# Mutating an antibody against a bacterial DUF2158 domain-containing protein

Target: MVSKEVYVVGDIVVLRSGGPNMTVNEVITESYKGKDGLCKESYFCQWFVNSRLESGLFSQESLLNMSL

Starting antibody Fv, numbered sequentially along each chain: VH: QVQLVQSGAEVKKPGSSVKVSCKASGGSIEDFSIGWVRQAPGQGLEWVGSVFPLDGKTNYARKFQGRVTITADKSSNIAYMELTSLRFEDTAVYYCARRRLPDDDDTDRITFFGFDVWGQGTTVTVSS VL: QSALTQPPSASGSPGQSVTISCTGTYNDVRLGYFLSWYQQHAGKVPKLMIFEATKRPSGVPDRFSGSKSGNTASLTVSGLQAEDEADYYCSSLVSGKGIWVFGGGTKLTVL

Computed backbone of the complex, before any changes:
């Protein structure tokens, strides 16, 4: 069973470990093998620290959806 | 140690097809992706497409879309590239190369690798 | 479509440092995650020198270093040696749909 993308561009997410809310900017569909053996997607996210725009590439498993 | 061995040189007529094989040893092709990169005489490297045997996805460069089919046979550990409707400008050396699957190292980030193992290349000559 | 621009040639004397640039068509912050450098000697297969813009695979000497600023990645070869004479290509994933491109290549000449 192949996992599909969980988040879409524009979603607001946060790392499970904490930190700022981030916006999903791009879904990276070059899959990786998750810890559960299923194919997962990764997400390119952006956020601000003060006035500085930051970005990062995060695993599906590291994110929580913060959209209400 | 992963190695990639490709099929031998091909001479083809315009309008025909070629199918190049890439056999992996020292590892299973389902543990990485296979990319195909060509180099015309005196020219630079050009990505053709890739296959991810883990989930079966294929991706092709726009200029080859509709003429290329890339496949993988996990049981034989062989990847294939088939290029149809051959033209003179398809004359090139065709390489297969592997890229390790993105690494989920139990942190919040993913590492994306480059093509670190290359086959020896297969010369395809399109001539009348 | 997305392109990576490299100078067609570069040169230096033995012992010097040479930097080869690879510039995207616009500010693409993804270069820091997907950019690779390859070395190709005449008649040989390419060899991966740098991945993820700055990381060296095992077996690549530390005189090869990669960096990134904005939409430009750079390969620096320090302590230039005769065997460094080769073609150098950058490459990057330019679409989340798994589309890769290569730069046009830079011929490095050791004088």
């Amino acid at each position: 069973m192949v996992s599909k993308e969980v988040y879409v561009v524009g979603d607001i997410v946060v790392l499970r470990s904490g930190g700022p809310n981030m916006t999903v900017n791009e879904v990276i569909t070059e899959s990786y093998k998750g810890k559960d053996g299923l194919c997962k997607e990764s997400y390119f996210c952006q956020w601000f620290v003060n006035s500085r725009l930051e970005s990062g590439l995060f695993s599906q498993e590291s994110l929580l959806n913060m959209s209400l | 140690q992963v190695q990639l061995v490709q099929s031998g040189a091909e001479v083809k007529k315009p309008g025909s097809s070629v199918k190049v094989s890439c056999k992996a040893s020292g590892g299973s092709i389902e543990d990485f992706s296979i990319g195909w990169v060509r180099q015309a005489p005196g020219q630079g490297l050009e990505w053709v497409g890739s296959v991810f045997p883990l989930d079966g996805k294929t991706n092709y460069a726009r200029k080859f879309q509709g003429r290329v089919t890339i496949t993988a046979d996990k049981s034989s550990n062989i990847a294939y590239m088939e290029l149809t409707s051959l033209r003179f400008e398809d004359t090139a050396v065709y390489y297969c190369a592997r890229r390790r699957l993105p690494d989920d190292d139990d942190t919040d980030r993913i590492t994306f690798f480059g093509f670190d193992v290359w086959g020896q290349g297969t010369t395809v000559t399109v001539s009348s | 479509q997305s392109a990576l621009t490299q100078p067609p040639s570069a040169s230096g004397s033995p012992g010097q440092s040479v930097t080869i640039s690879c510039t995207g068509t616009y500010n693409d912050v993804r270069l820091g995650y997907f950019l690779s450098w390859y070395q190709q000697h005449a008649g040989k297969v390419p060899k991966l020198m740098i991945f993820e813009a700055t990381k060296r695979p095992s077996g690549v000497p530390d005189r090869f270093s990669g960096s990134k600023s904005g939409n430009t990645a750079s390969l620096t070869v320090s302590g230039l040696q005769a065997e460094d004479e080769a073609d150098y290509y950058c490459s990057s994933l330019v679409s989340g749909k798994g589309i890769w491109v290569f730069g046009g290549g830079t011929k490095l000449t050791v004088l």

Every structure and effect described here comes from computational prediction, not measurement.

## Heavy F to H at position 52 and K to F at 57; light G to R at 98

How does this variant compare with the starting design? Its predicted affinity falls short, and no reliable pose emerges. Heavy K57, in CDR-H2, hydrogen-bonds to target T29 and S31 and pairs with target E41, which phenylalanine's ring cannot do. The other two positions originally make little contact, but any of the three could be responsible.

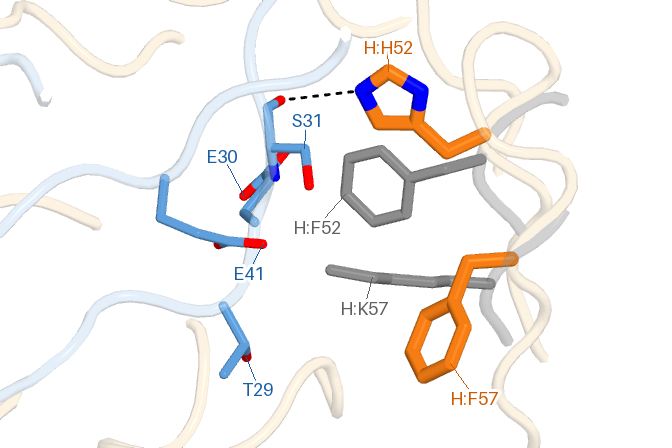
Heavy K to F at 57 and F to H at 52 near target T29, E30, S31 and E41, with old side chains gray, new ones orange and target residues blue. Here and below, any dashes link polar atoms that lie close in one sampled model; only those that persist from model to model count as bonds in the text.

## Heavy P to L at position 102; light R to Y at 30

Do these mutations disrupt association? No, predicted association is essentially unaffected, and the starting design stays. CDR-H3 position 102 lets go of target Y32, and CDR-L1 position 30 of target E26 and F44. New contacts may compensate, including heavy F52 against target Y32 and K33.

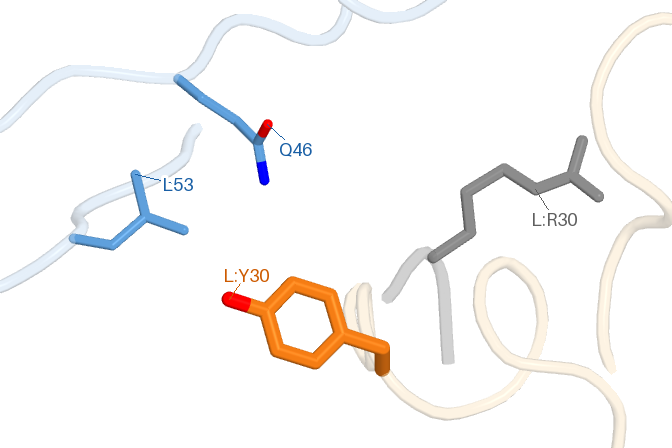
Light R to Y at 30 with target Q46 and L53, the old binder overlaid on the new pose.

## Heavy D to M at position 55; light F to V at 34

Does this variant bind less or more avidly? Less avidly, the prediction says, and its pose is uncertain. Heavy D55 originally rests against target C39, and light F34 against target I28 and L57. Valine may be too small for that hydrophobic patch, though its effect is not isolated.

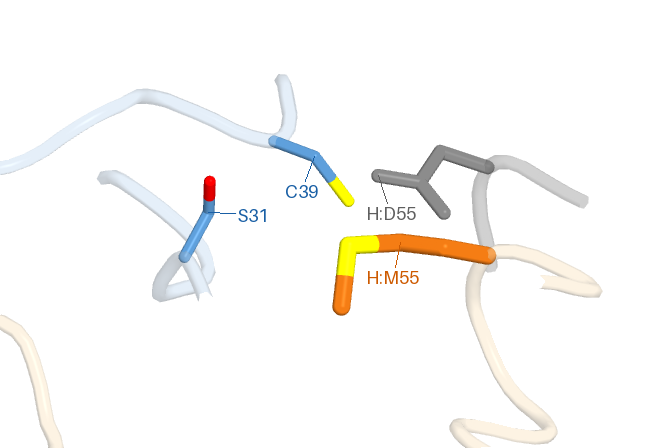
Heavy D to M at 55 beside target S31 and C39.

## Light L to R at position 93

What does this CDR-L3 mutation do to the interaction? It tightens it in the model, making this variant the incumbent. Leucine lies against target E30, a poor match for a greasy side chain. Arginine instead forms a salt bridge with target E26 and contacts target I28, so charge complementarity plausibly helps. Heavy I110 also gains a backbone hydrogen bond with target L57, while heavy K57 releases target T29 and E41.

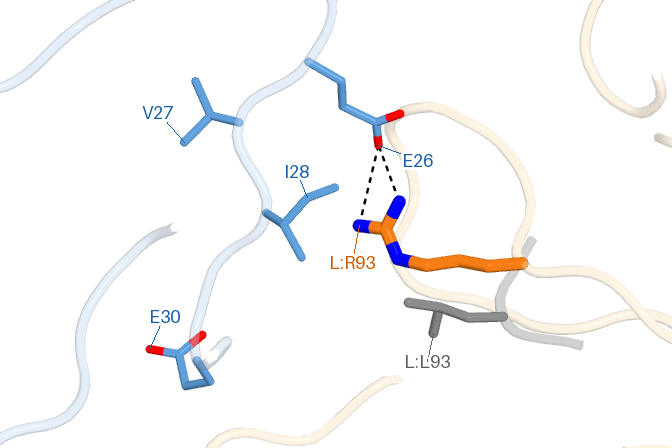
Light L to R at 93 among target E26, V27, I28 and E30.

## Light R to K at position 30 and G to A at 96

How does this pair compare with the incumbent? Predicted affinity matches closely, so neither mutation is kept. Lysine trades arginine's hydrogen bond to target N25 for a salt bridge with target E26 and contact with target F44. Alanine preserves glycine's backbone bond to target E26 and adds one to target T29, without evident benefit.

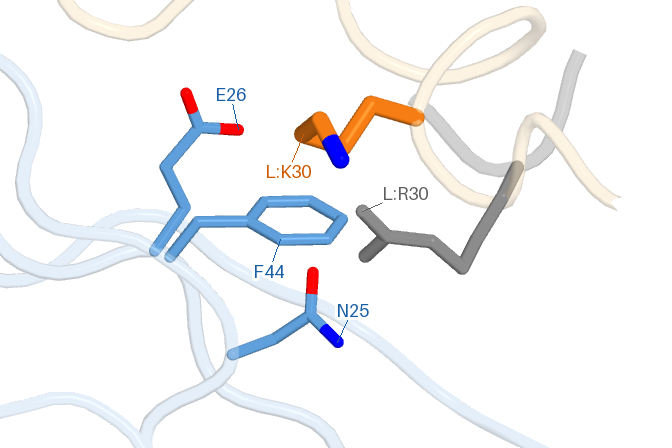
Light R to K at 30 near target N25, E26 and F44, the old binder overlaid on the new pose.

## Heavy T to A at position 58 and F to Y at 113; light A to G at 53

Do these mutations disrupt association? No, they are predicted to promote it, and all three carry forward. They sit in CDR-H2, CDR-H3 and CDR-L2 respectively, with no steady hold on the target before or after, so contacts leave the gain unexplained.

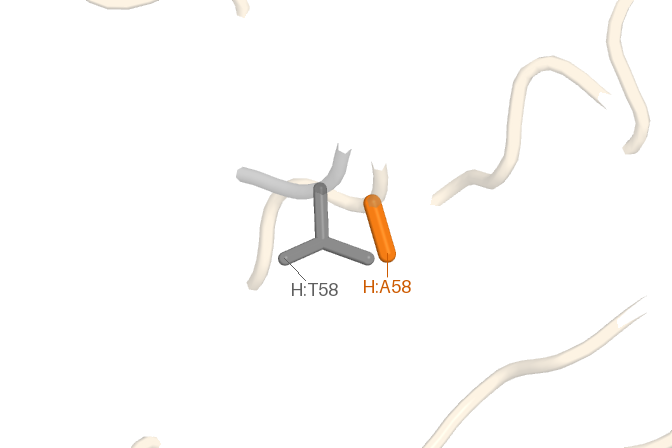
Heavy T to A at 58, with no target residue close enough to draw.

## Light L to A at position 31 and L to V at 35

Does this variant bind less or more avidly? More avidly, by prediction, and it becomes the incumbent. Neither CDR-L1 position consistently touches the target, with either side chain. Nearby light Y33 gains contact with target S55, so the smaller residues may let the loop settle differently.

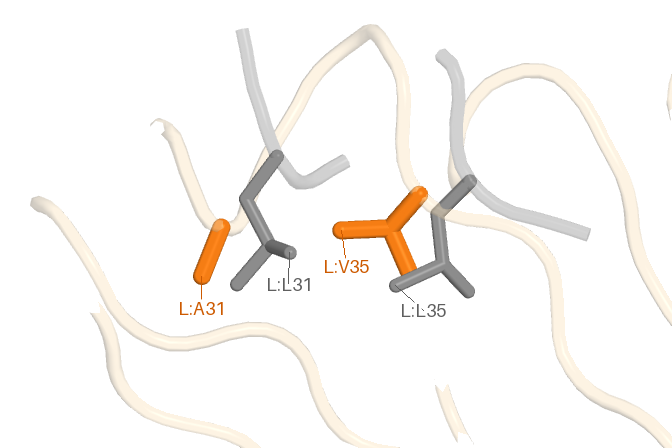
Light L to A at 31 and L to V at 35, with no target residue close enough to draw.

## Heavy F to R at position 52, R to D at 99 and T to L at 107

What does this trio do to the interaction? It loosens the modelled interaction greatly, leaving no dependable pose. In the incumbent, heavy F52 lies against target E30, heavy R99 grazes it, and heavy T107's backbone bonds to target S59. An aspartate near target E30 could be repelled, though the cause is unresolved.

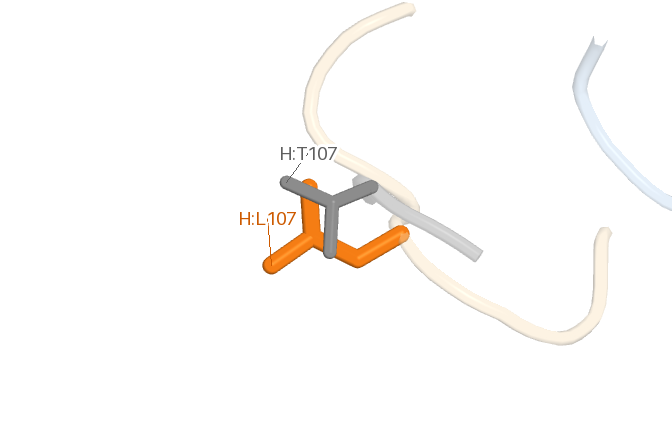
Heavy T to L at 107, with no target residue close enough to draw.

## Light Y to T at position 33 and F to L at 34

How does this CDR-L1 variant compare with the incumbent? Its predicted affinity falls short. Light Y33 covers target F44, S55, G56 and L57 and hydrogen-bonds to the backbone of the last, whereas threonine reaches only F44. At 34, leucine keeps target I28 but loses target F44. The broad aromatic rings probably cover this surface better.

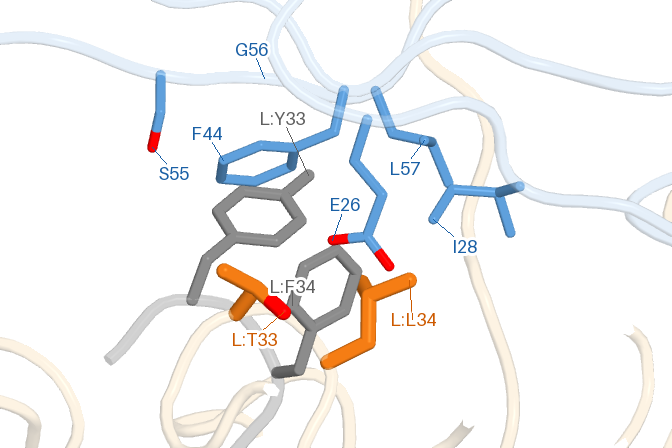
Light Y to T at 33 and F to L at 34 against target I28, F44, S55, G56 and L57.

## Heavy F to Y at position 112; light F to S at 34 and R to S at 93

Do these mutations disrupt association? Yes, severely in the prediction, and the pose shifts. Heavy 112 keeps target L57 and adds a hydrogen bond to target E30. Both serines lose touch, however, giving up light F34's packing on target I28 and F44 and light R93's salt bridge with target E26. Those losses likely outweigh the new bond.

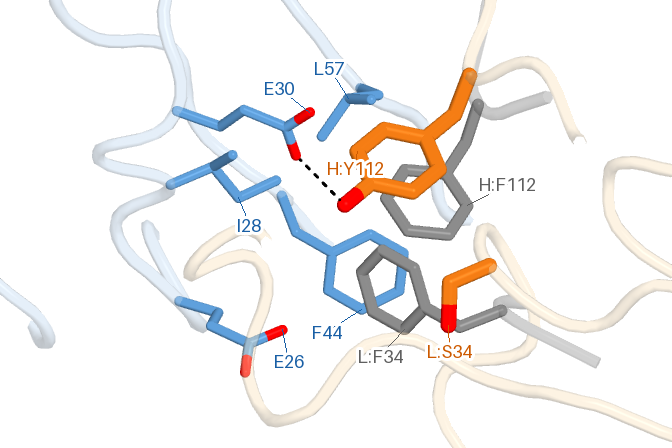
Heavy F to Y at 112 and light F to S at 34 near target E26, I28, E30, F44 and L57.

## Heavy E to Q at position 30 and I to L at 110; light Y to H at 33

Does this variant bind less or more avidly? Far less avidly, according to the model. Heavy 30 loses only a glancing contact with target K33, and leucine at 110 retains isoleucine's contacts with target Y32, L57, F58 and S59. Histidine is the likelier culprit: like threonine, it keeps only target F44.

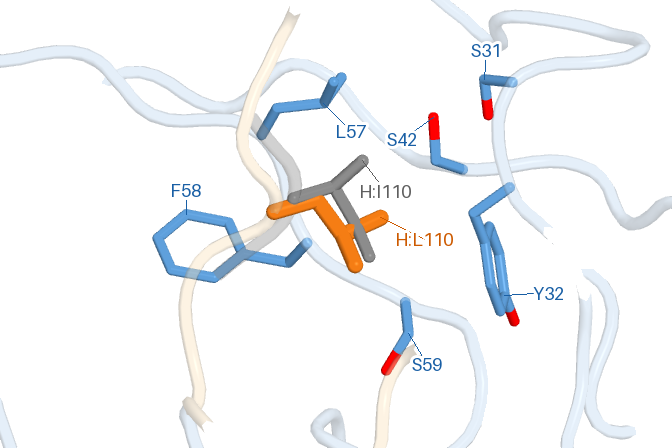
Heavy I to L at 110 among target Y32, L57, F58 and S59.

## Heavy L to K at position 101 and D to E at 104

What does this CDR-H3 pair do to the interaction? It is predicted to loosen it sharply. Lysine settles against target Y32, which leucine only brushes. Glutamate loses aspartate's backbone bond with target K33 and scarcely reaches target G34 and K35. The charge at 104 is unchanged, suggesting that loop fit matters, although the lysine may also disturb it.

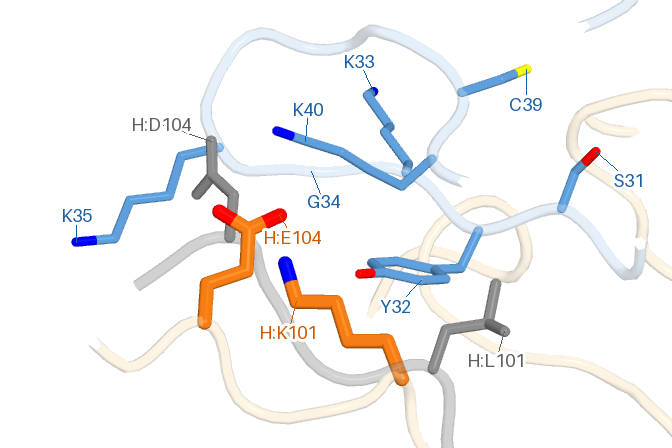
Heavy L to K at 101 and D to E at 104 beside target Y32, K33, G34 and K35.

## Heavy P to E at position 102; light R to E at 30 and P to H at 57

How does this variant compare with the incumbent? It falls short in predicted affinity, and the pose moves. Heavy 102 loses target Y32 and its backbone bond with target K33. Light 30 gives up target N25 and touches target F44, but sits near target E26, where like charges may repel. Light 57, in CDR-L2, has no steady contact either way.

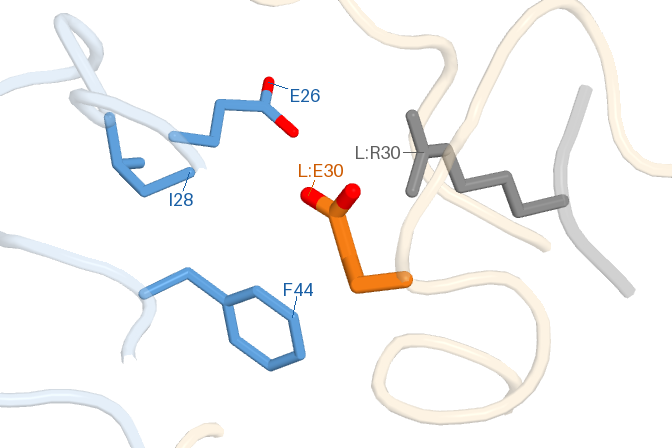
Light R to E at 30 near target E26, I28 and F44, the old binder overlaid on the new pose.

## Heavy L to Y at position 54; light R to E at 30

Do these mutations disrupt association? Yes, the predicted loss is large. Tyrosine keeps leucine's contacts with target K33, L38 and C39 and adds hydrogen bonds to the target backbone at G37 and L38. However, neighbouring heavy D55 loses target E30 and C39, and light 30 loses its bond to target N25. Either mutation could be at fault, and extra contacts do not guarantee improvement.

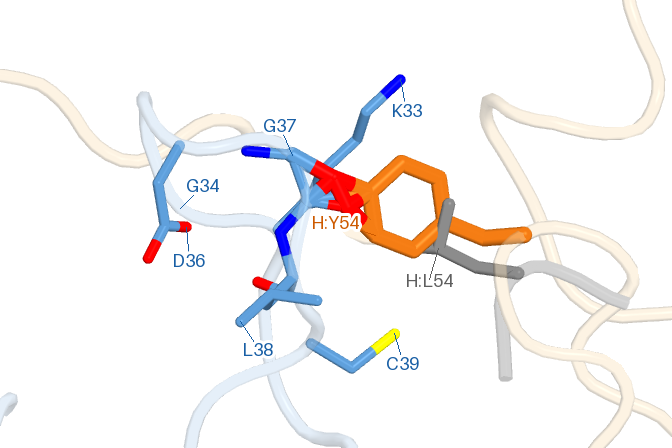
Heavy L to Y at 54 beside target K33, G37, L38 and C39.

## Heavy F to K at position 52; light Y to R at 33 and S to L at 95

Does this variant bind less or more avidly? Much less avidly, the model predicts, with no credible pose. It replaces heavy F52 against target E30, light Y33 across the patch around target F44, and light S95, whose hydroxyl can bond to target E26 as leucine's side chain cannot. Each loss could contribute.

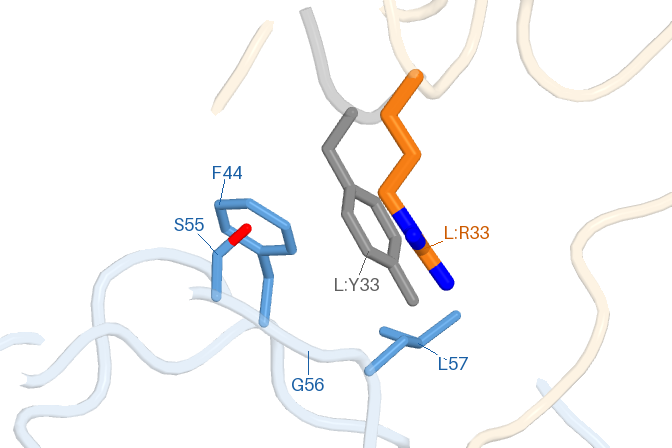
Light Y to R at 33 near target F44, S55, G56 and L57.

## What this target wants

The best design combines heavy T to A at 58 and F to Y at 113 with light L to A at 31, L to V at 35, A to G at 53 and L to R at 93. Its predicted binding is far better than the starting design's, with moderate confidence in the interface.

Best design: VH: QVQLVQSGAEVKKPGSSVKVSCKASGGSIEDFSIGWVRQAPGQGLEWVGSVFPLDGKANYARKFQGRVTITADKSSNIAYMELTSLRFEDTAVYYCARRRLPDDDDTDRITFYGFDVWGQGTTVTVSS VL: QSALTQPPSASGSPGQSVTISCTGTYNDVRAGYFVSWYQQHAGKVPKLMIFEGTKRPSGVPDRFSGSKSGNTASLTVSGLQAEDEADYYCSSRVSGKGIWVFGGGTKLTVL

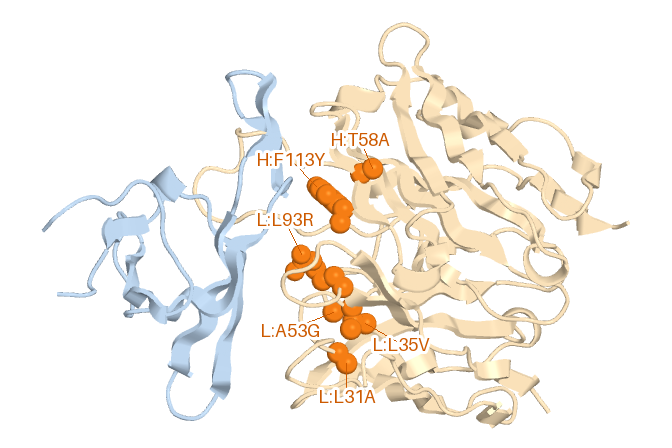
The whole final complex, with the target pale blue, the binder pale orange and side chains that differ from the start as orange spheres.

The predictions favor arginine at light 93, facing target E26 alongside light S95 and G96. This is the only mutation tested alone, so other preferences are more tentative. They favor aromatic light Y33 and F34 over the patch around target I28, F44 and L57, and smaller residues at light 31 and 35.

On the heavy chain, they favor keeping CDR-H3's backbone pairing through P102, D104, D108 and I110, with hydrophobic side chains at 110 and 112 against target L57. In CDR-H2, they favor retaining F52 and positively charged K57 by target E30, and L54 against target K33, L38 and C39.

Predicted binding drops in every variant that replaces heavy F52, light Y33 or light F34, or puts glutamate at light 30, so those changes are the ones to avoid.